Swaps in an antibody Fv modelled against a LytTr domain protein

The target is a LytTr DNA-binding domain-containing protein from Dokdonia.

Target sequence: MDHKVSDNSKKSIECLYGKIAFPLQKGFRFEDISDIQYIIANGSYSKVYFRNQKQLLVSKNLKFYELKLWDREFMRIHPSTLINFNYIKELDRSEGGSVIMQDGKQLPISRQKRLELEALIRENS

Starting Fv, numbered sequentially along each chain (H: marks heavy, L: light, and target residues have no prefix): VH: QVQLVQSGAEVVKPGASVKVSCKASGYIYNKLVIHWVRQAPGQGLEWIGSIYDFVDEKNYAQKFQGRATLTVDTSISTAYMELSRLRSDDTAVYYCTRPGKGEHELLAVWGKGTTVTVSS VL: DIVMTQTPLSLSVTPGQPASISCKSSQSLLESDGSTYLSWYLQKPGQSPQSLIYKVSNRVSGVPDRFSGSGSGTDFTLKISRVEAEDVGVYYCGQNSVDSSTFGSGTKVEIK

The two are predicted to dock like this:
Amino acid sequence: MDHKVSDNSKKSIECLYGKIAFPLQKGFRFEDISDIQYIIANGSYSKVYFRNQKQLLVSKNLKFYELKLWDREFMRIHPSTLINFNYIKELDRSEGGSVIMQDGKQLPISRQKRLELEALIRENS
Amino acid sequence: QVQLVQSGAEVVKPGASVKVSCKASGYIYNKLVIHWVRQAPGQGLEWIGSIYDFVDEKNYAQKFQGRATLTVDTSISTAYMELSRLRSDDTAVYYCTRPGKGEHELLAVWGKGTTVTVSS
Amino acid sequence: DIVMTQTPLSLSVTPGQPASISCKSSQSLLESDGSTYLSWYLQKPGQSPQSLIYKVSNRVSGVPDRFSGSGSGTDFTLKISRVEAEDVGVYYCGQNSVDSSTFGSGTKVEIK
Repeated sequence: MDHKVSDNSKKSIECLYGKIAFPLQKGFRFEDISDIQYIIANGSYSKVYFRNQKQLLVSKNLKFYELKLWDREFMRIHPSTLINFNYIKELDRSEGGSVIMQDGKQLPISRQKRLELEALIRENS
Repeated sequence: QVQLVQSGAEVVKPGASVKVSCKASGYIYNKLVIHWVRQAPGQGLEWIGSIYDFVDEKNYAQKFQGRATLTVDTSISTAYMELSRLRSDDTAVYYCTRPGKGEHELLAVWGKGTTVTVSS
Repeated sequence: DIVMTQTPLSLSVTPGQPASISCKSSQSLLESDGSTYLSWYLQKPGQSPQSLIYKVSNRVSGVPDRFSGSGSGTDFTLKISRVEAEDVGVYYCGQNSVDSSTFGSGTKVEIK
């Protein structure tokens, strides 16, 4: 009944299932994990790329997010790169291999990680 | 259907070391994650440490820092807990356990335990 | 380190009667993501621990609905609405994370 806007908005902010908190200068931004395409190392920082071409620079390194998302459909495919399987568009085997993401970004992948990713894809197809 | 299979019982002397193994199957996305918990006779559960091999992270309870060593051999999907400089109060059942999918703060799967008896 | 205090240390319960176990933490278990990571475990005689409840009140799959968890902040309760013979064992609350874990001292539940 009290679908009145403010209470629903407040209650939605407090519900964090399926979300991850990203640190900001004055708090946290909560984003749906399903909206994350990939995360790229940027020194001691990480740059988060979302499905809507949004980006967020956060003061946590890539290892922090790899650990935080350990039980989700993410893989560290390169020392600098953590990807969400659900946003893979294609695997390109030329010149050592790369992963093409839904936004068109071409990301390097090590040979060992490519074989692991291919195996996971076969197990789930 | 994740399973944790632990090595058999050990009887060791004070001052020695023991190494307990835990073979895991059914990994979540090929990531090996193991926590170690012990239980002395008639006592409660005591956390020893954790190893998150895919990020090279090892954590130890302060009580065990310097005596416990957690390692993995990924080629055989096996985690190890080594405890050194054993004393009689280290006699306990040693469990390996791991979080469930989506519930990384819940120790969802438990091995059967390995009894370590420190006997003079 | 977080200290988890369970009371009582033991319970003798007539079959079919309710049981209640308290767990108090030395600091709030509410995380900045809005979740409270408090779990309950049962160790039946001669067995490994098994999980019952996660995030205060969520039953693990297969756990009967006579088990319920509640609480917030530092005060938590596990209730068994009607104790059955199969519920005998030691109950532990736990705060578990990647880099540290703490268990309560345990509450032994027996049938009268």

All structures and binding outcomes here are computed estimates, and none has been measured.

The first step, H:E105N + L:D99L, is predicted to bind more tightly than the starting Fv. In CDR-L3, L:Asp99 has no lasting contact, whereas leucine reaches Leu67 on a target helix. The pose shifts, and H:Val55 also meets Leu67. Covering this hydrophobic side chain plausibly helps, though H:Asn105, which like the glutamate stays off the target, could contribute indirectly. This design becomes the parent.

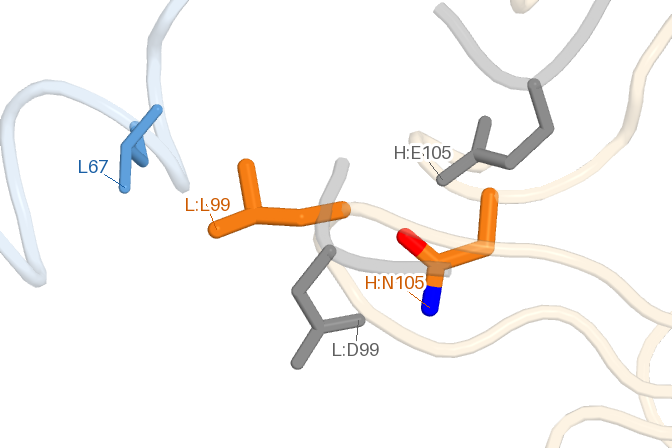
L:D99L and H:E105N with target Leu67, with old side chains in gray, new ones in orange and target residues in blue. Here and below, any dashes link polar atoms that lie close in one sampled model; the text follows the consensus of the predictions, so the two can differ.

Next, H:Y29S + H:F54L + L:S61W underperforms badly in silico. In the parent, H:Tyr29 of CDR-H1 lies against Asp71, Arg72, Glu73 and Phe85 and hydrogen-bonds to Glu73, while H:Phe54 of CDR-H2 rests on Glu66 and Trp70. L:Ser61 makes no regular contact. The variant cannot be placed reliably, perhaps because it gives up both aromatic rings.

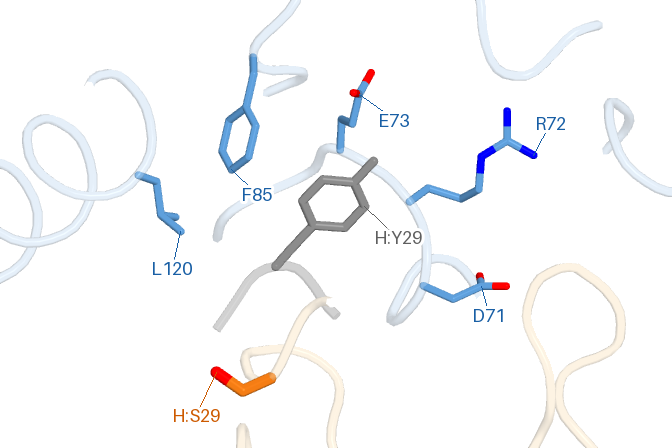
H:Y29S laid onto the parent's pose, with Asp71, Arg72, Glu73, Phe85 and Leu120.

H:I28T + H:E103P is inferior by the score. H:Ile28 touches Trp70 and Asp71, and the smaller, more polar threonine holds neither. Proline gives CDR-H3 a contact with Tyr17 that the glutamate lacks, but this may not repay the lost packing, and proline also constrains the backbone. The parent stays.

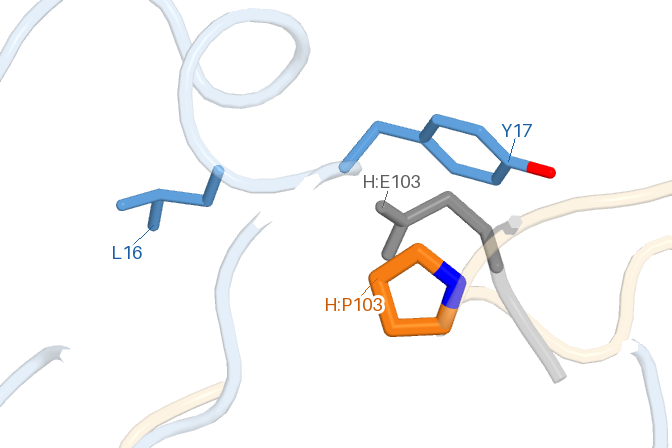
H:E103P with Leu16 and Tyr17.

With H:E103F + H:H104Q + L:Y54L, predicted binding is much weaker and no dependable pose emerges. Of the original residues, only H:His104 engages the target, at Lys68. H:Glu103 and the framework residue L:Tyr54 do not, so the contacts say little about why the drop is so large.

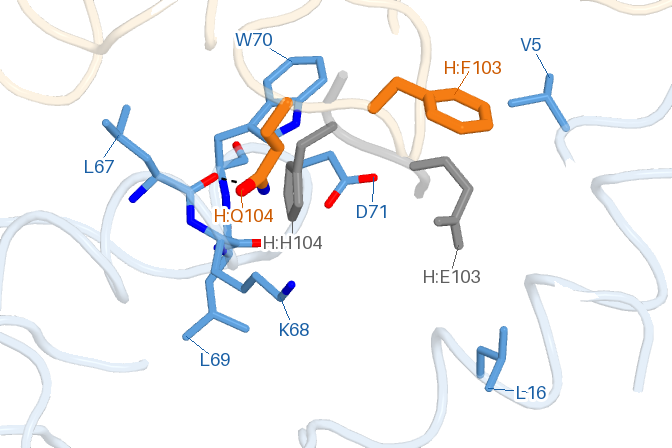
H:H104Q and H:E103F with Val5, Leu16 and the stretch from Leu67 to Asp71.

The step H:I28Y + H:K31F + H:G102W is also far inferior by the score, with no trustworthy pose. All these positions face the Trp70 loop. Besides the packing of H:Ile28, H:Lys31 lies along Trp70 and hydrogen-bonds to the backbone of Trp70 and Phe74, and the backbone of H:Gly102 bonds to Asp71. Phenylalanine cannot replace lysine as a donor, and the added rings may crowd the loop.

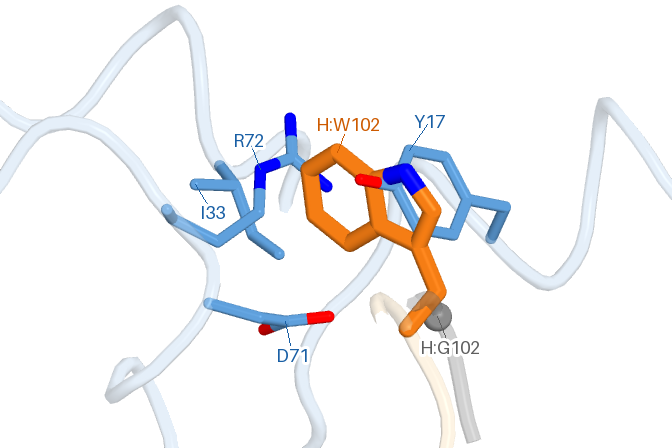
H:G102W laid onto the parent's pose, with Tyr17, Ile33, Asp71 and Arg72.

H:Y52H + L:S32D + L:G34Y outperforms the parent in silico. In CDR-L1, aspartate turns the serine's hydrogen bond with Lys60 into a salt bridge, and tyrosine packs against the strand residue Phe28, which glycine only grazes. H:His52 keeps the tyrosine's contact with Leu67, while H:Lys101 leaves Tyr17. Charge pairing and aromatic packing are the likely gains, and all three swaps carry forward.

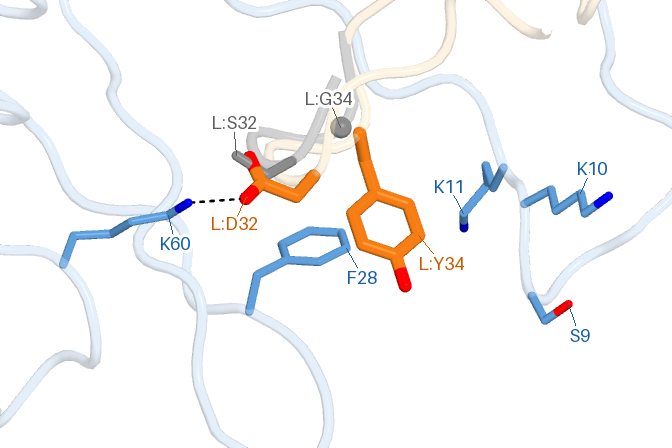
L:G34Y and L:S32D with Ser9, Lys10, Lys11, Phe28 and Lys60, the old binder laid onto the new pose.

For H:H104G + L:E31D + L:V98D, the prediction is again tighter binding. L:Asp31 forms a salt bridge with Lys68 that the longer glutamate does not. L:Asp98 keeps the valine's contact with Leu67 and also pairs with Lys68. Nearby, L:Asp33 settles against Lys68, L:Asp32 against Lys60 and L:Tyr34 against Ala21. H:His104 is off the target in this parent, as is its replacement. Surrounding Lys68 with carboxylates probably explains the gain, and this is the new parent.

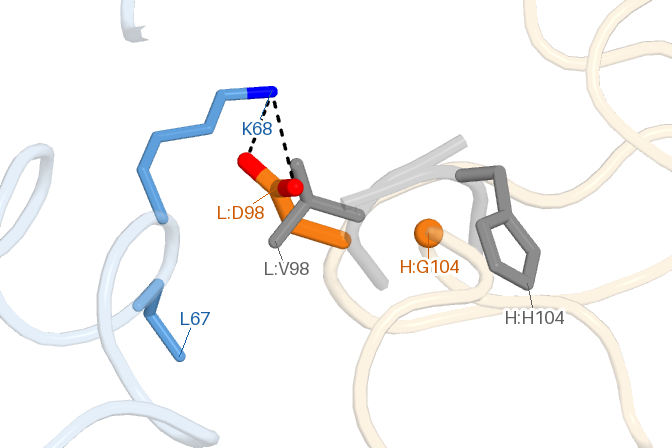
L:V98D and H:H104G with Leu67 and Lys68.

H:K31F + H:P99L + L:D33Q falls far below it by the score and has no reliable pose. The swaps remove the hydrogen-bonding amine of H:Lys31, replace the proline ring that sits on Trp70, and neutralize an aspartate paired with Lys68. Any could be costly, although both variants carrying H:K31F lose their pose.

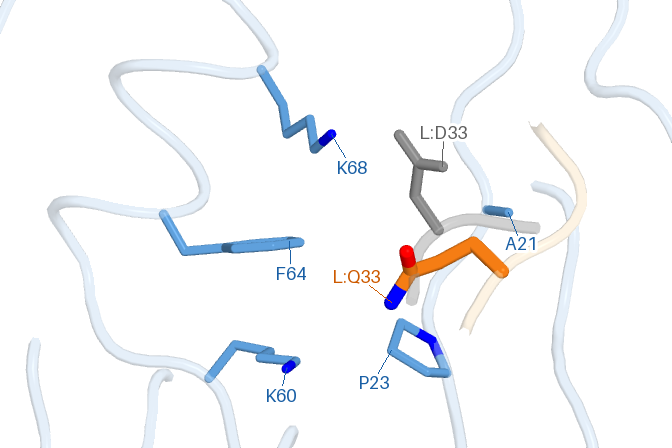
L:D33Q laid onto the parent's pose, with Ala21, Pro23, Lys60, Phe64 and Lys68.

H:Y29R + L:S35E + L:K55H is predicted to bind much more weakly. Arginine keeps none of the tyrosine's packing between Asp71 and Phe85. L:His55 loses the lysine's hydrogen bond to the Cys15 backbone, and L:Glu35 loses the serine's faint touch on Cys15. In the shifted pose, H:Lys31 bonds to the Arg72 backbone and L:Tyr34 reaches Phe30, apparently too little to compensate.

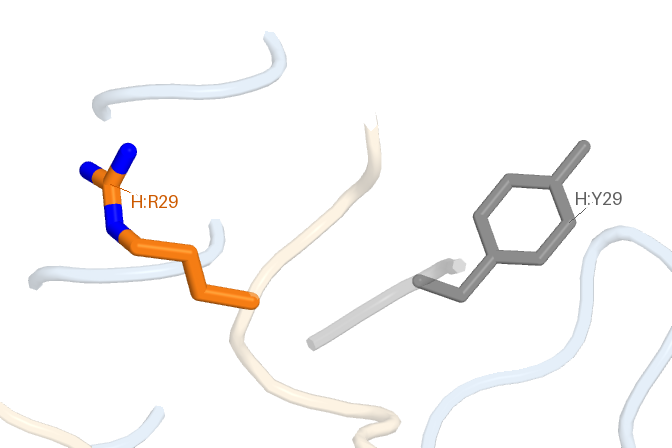
H:Y29R, the old binder laid onto the new pose, with no target residue near enough to draw.

The pair H:N30W + L:Y34R underperforms by a wide margin in silico. Tryptophan adds Met75 and Phe85 to the asparagine's contact with Leu120, and H:Lys31 bonds to the Arg72 backbone. However, H:Ile28 comes off Trp70 and Asp71, and H:Tyr29 off Asp71, suggesting that the bulk displaces its neighbors. L:Tyr34 spans Ala21, Pro23 and Phe28 and bonds to the Gly27 backbone, whereas arginine retains only Phe28, a likely poor trade on this nonpolar surface.

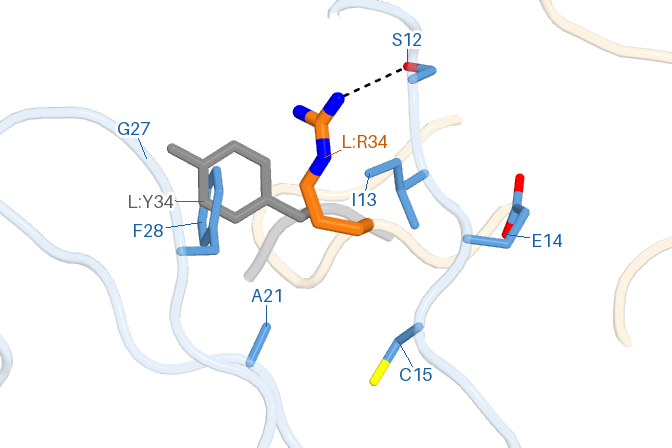
L:Y34R with Ser12 through Cys15, Ala21, Gly27 and Phe28.

L:D32E + L:S35N is superior by the score. Glutamate keeps the salt bridge to Lys60 and, with its extra methylene, reaches Phe64 on the helix. L:Asn35 brushes Glu14 as well as the Cys15 that serine skims, and L:Tyr34 extends to Phe30. The benefit may be added packing with the charge pair preserved. Both swaps enter the parent.

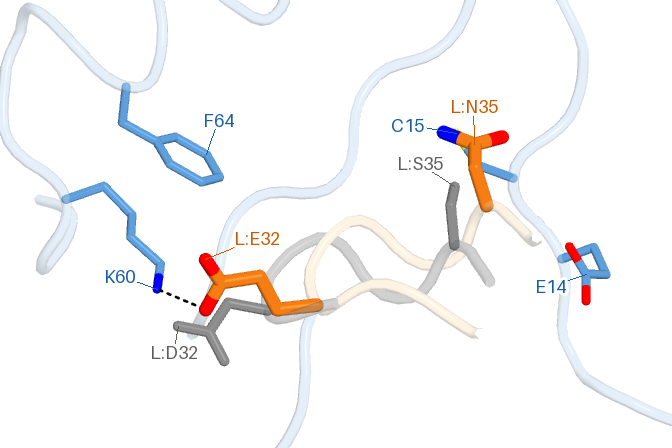
L:D32E and L:S35N with Glu14, Cys15, Lys60 and Phe64.

H:G100M + H:K101N gives far weaker predicted binding. Locally little changes: glycine skims Trp70 and Asp71, methionine skims only Asp71, and H:Asn101 sits closer against Asp71 than the lysine. But the pose moves, breaking the backbone hydrogen bond between L:Tyr34 and Cys15 and the bonds from L:Thr36 to Glu14. A change in CDR-H3 thus seems able to unseat CDR-L1.

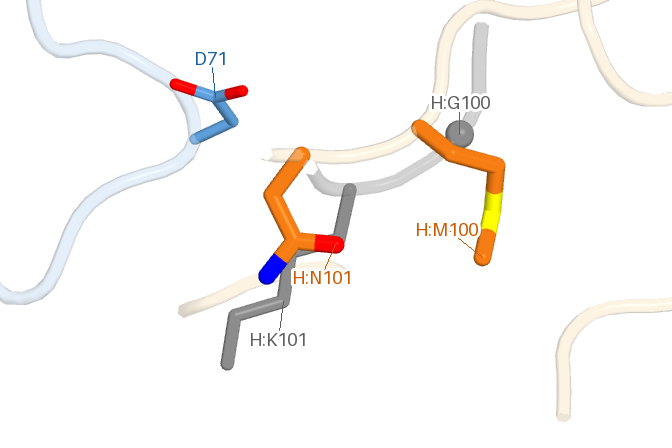
H:K101N and H:G100M with Asp71.

H:Y29W + L:T36I is far inferior by the score. Tryptophan keeps the tyrosine's partners, now including Asn124, and adds a hydrogen bond to the Asp71 backbone. Isoleucine has no hydroxyl and loses both the side-chain and backbone bonds of L:Thr36 to Glu14. The L:Tyr34 bond to Cys15 goes too, as does the packing of H:Glu57 on Lys63 and L:Asp98 on Lys68. This points toward the threonine swap, without clearing the larger ring.

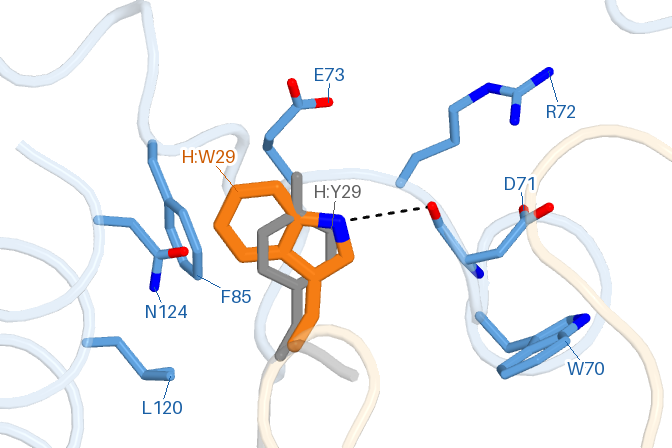
H:Y29W with Trp70 through Glu73, Phe85, Leu120 and Asn124.

In silico, H:G100D + L:Y34G underperforms heavily. Glycine gives up the tyrosine's packing on Ala21, Phe28 and Phe30 and its backbone bond to Cys15, while H:Asp100 finds no partner. As the pose shifts, H:Pro99 leaves Trp70, H:Gly102 loses its bond to Asp71, and L:Asp33 no longer packs against Lys68. H:His52 meets Leu67 and H:Arg98 meets Trp70, but H:Lys101 ends up near the like-charged Lys68. Both chains appear to lose their footing.

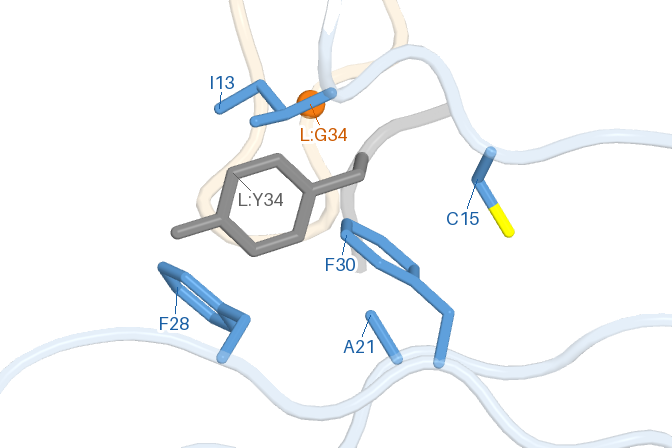
L:Y34G with Ile13, Cys15, Ala21, Phe28 and Phe30.

H:N30T + H:F54Y + H:G100L is predicted to bind far more weakly, with no credible pose. The swaps alter the residue on Leu120, add a hydroxyl to the ring lying on Glu66, Leu67 and Trp70, and put bulk beside Trp70 and Asp71. Methionine, aspartate and leucine at H:100 all accompany large losses, so glycine's small size or backbone freedom may matter, though none is tested alone.

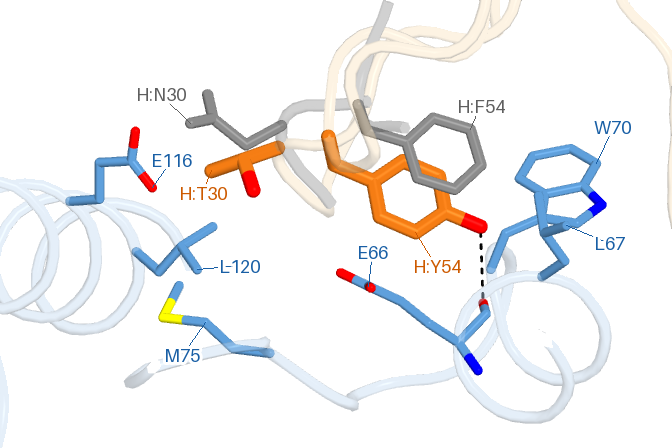
H:F54Y and H:N30T with Glu66, Leu67, Trp70, Met75, Glu116 and Leu120.

The best design overall is therefore the parent formed by L:D32E + L:S35N. It has a confidently modelled interface and is predicted to bind far more tightly than the start. It carries H:Y52H + H:H104G + H:E105N + L:E31D + L:S32E + L:G34Y + L:S35N + L:V98D + L:D99L.

Final sequence: VH: QVQLVQSGAEVVKPGASVKVSCKASGYIYNKLVIHWVRQAPGQGLEWIGSIHDFVDEKNYAQKFQGRATLTVDTSISTAYMELSRLRSDDTAVYYCTRPGKGEGNLLAVWGKGTTVTVSS VL: DIVMTQTPLSLSVTPGQPASISCKSSQSLLDEDYNTYLSWYLQKPGQSPQSLIYKVSNRVSGVPDRFSGSGSGTDFTLKISRVEAEDVGVYYCGQNSDLSSTFGSGTKVEIK

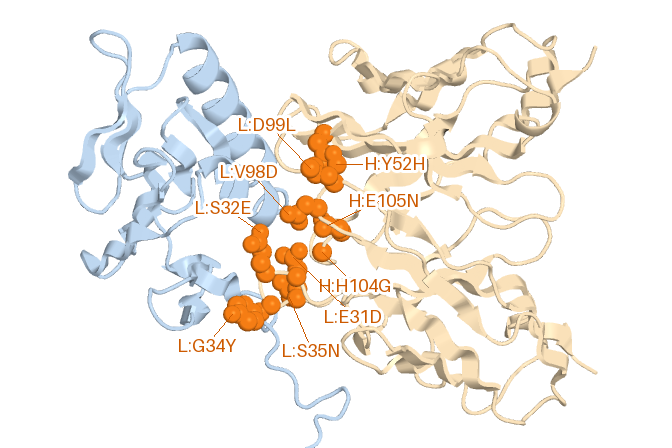
The whole final complex, with the target in pale blue, the binder in pale orange and side chains that differ from the start as orange spheres.

Since every step combines swaps, the preferences at single positions remain inferences. On the heavy chain, the predictions favor keeping the original fit around the Trp70 loop: hydrophobic H:Ile28, H:Val33, H:Phe54 and H:Pro99 against the tryptophan, H:Tyr29 across Asp71 to Glu73 and Phe85, H:Lys31 donating to the target backbone, and glycines at H:100 and H:102.

Along the neighboring helix and loop, they favor acids facing the lysines: H:Glu57 for Lys63, L:Glu32 for Lys60, and L:Asp31, L:Asp33 and L:Asp98 for Lys68. Leu67 suits nonpolar cover from H:Val55 and L:Leu99. The strand surface of Ala21, Phe28 and Phe30 suits an aromatic ring at L:34, with L:Thr36 hydrogen-bonding to Glu14 alongside.

The models argue against adding bulk around the Trp70 loop, replacing H:Tyr29, H:Phe54 or L:Tyr34, and removing the polar groups of H:Lys31, L:Asp33 or L:Thr36. A new local contact seems to be worth little if it pulls the established ones apart.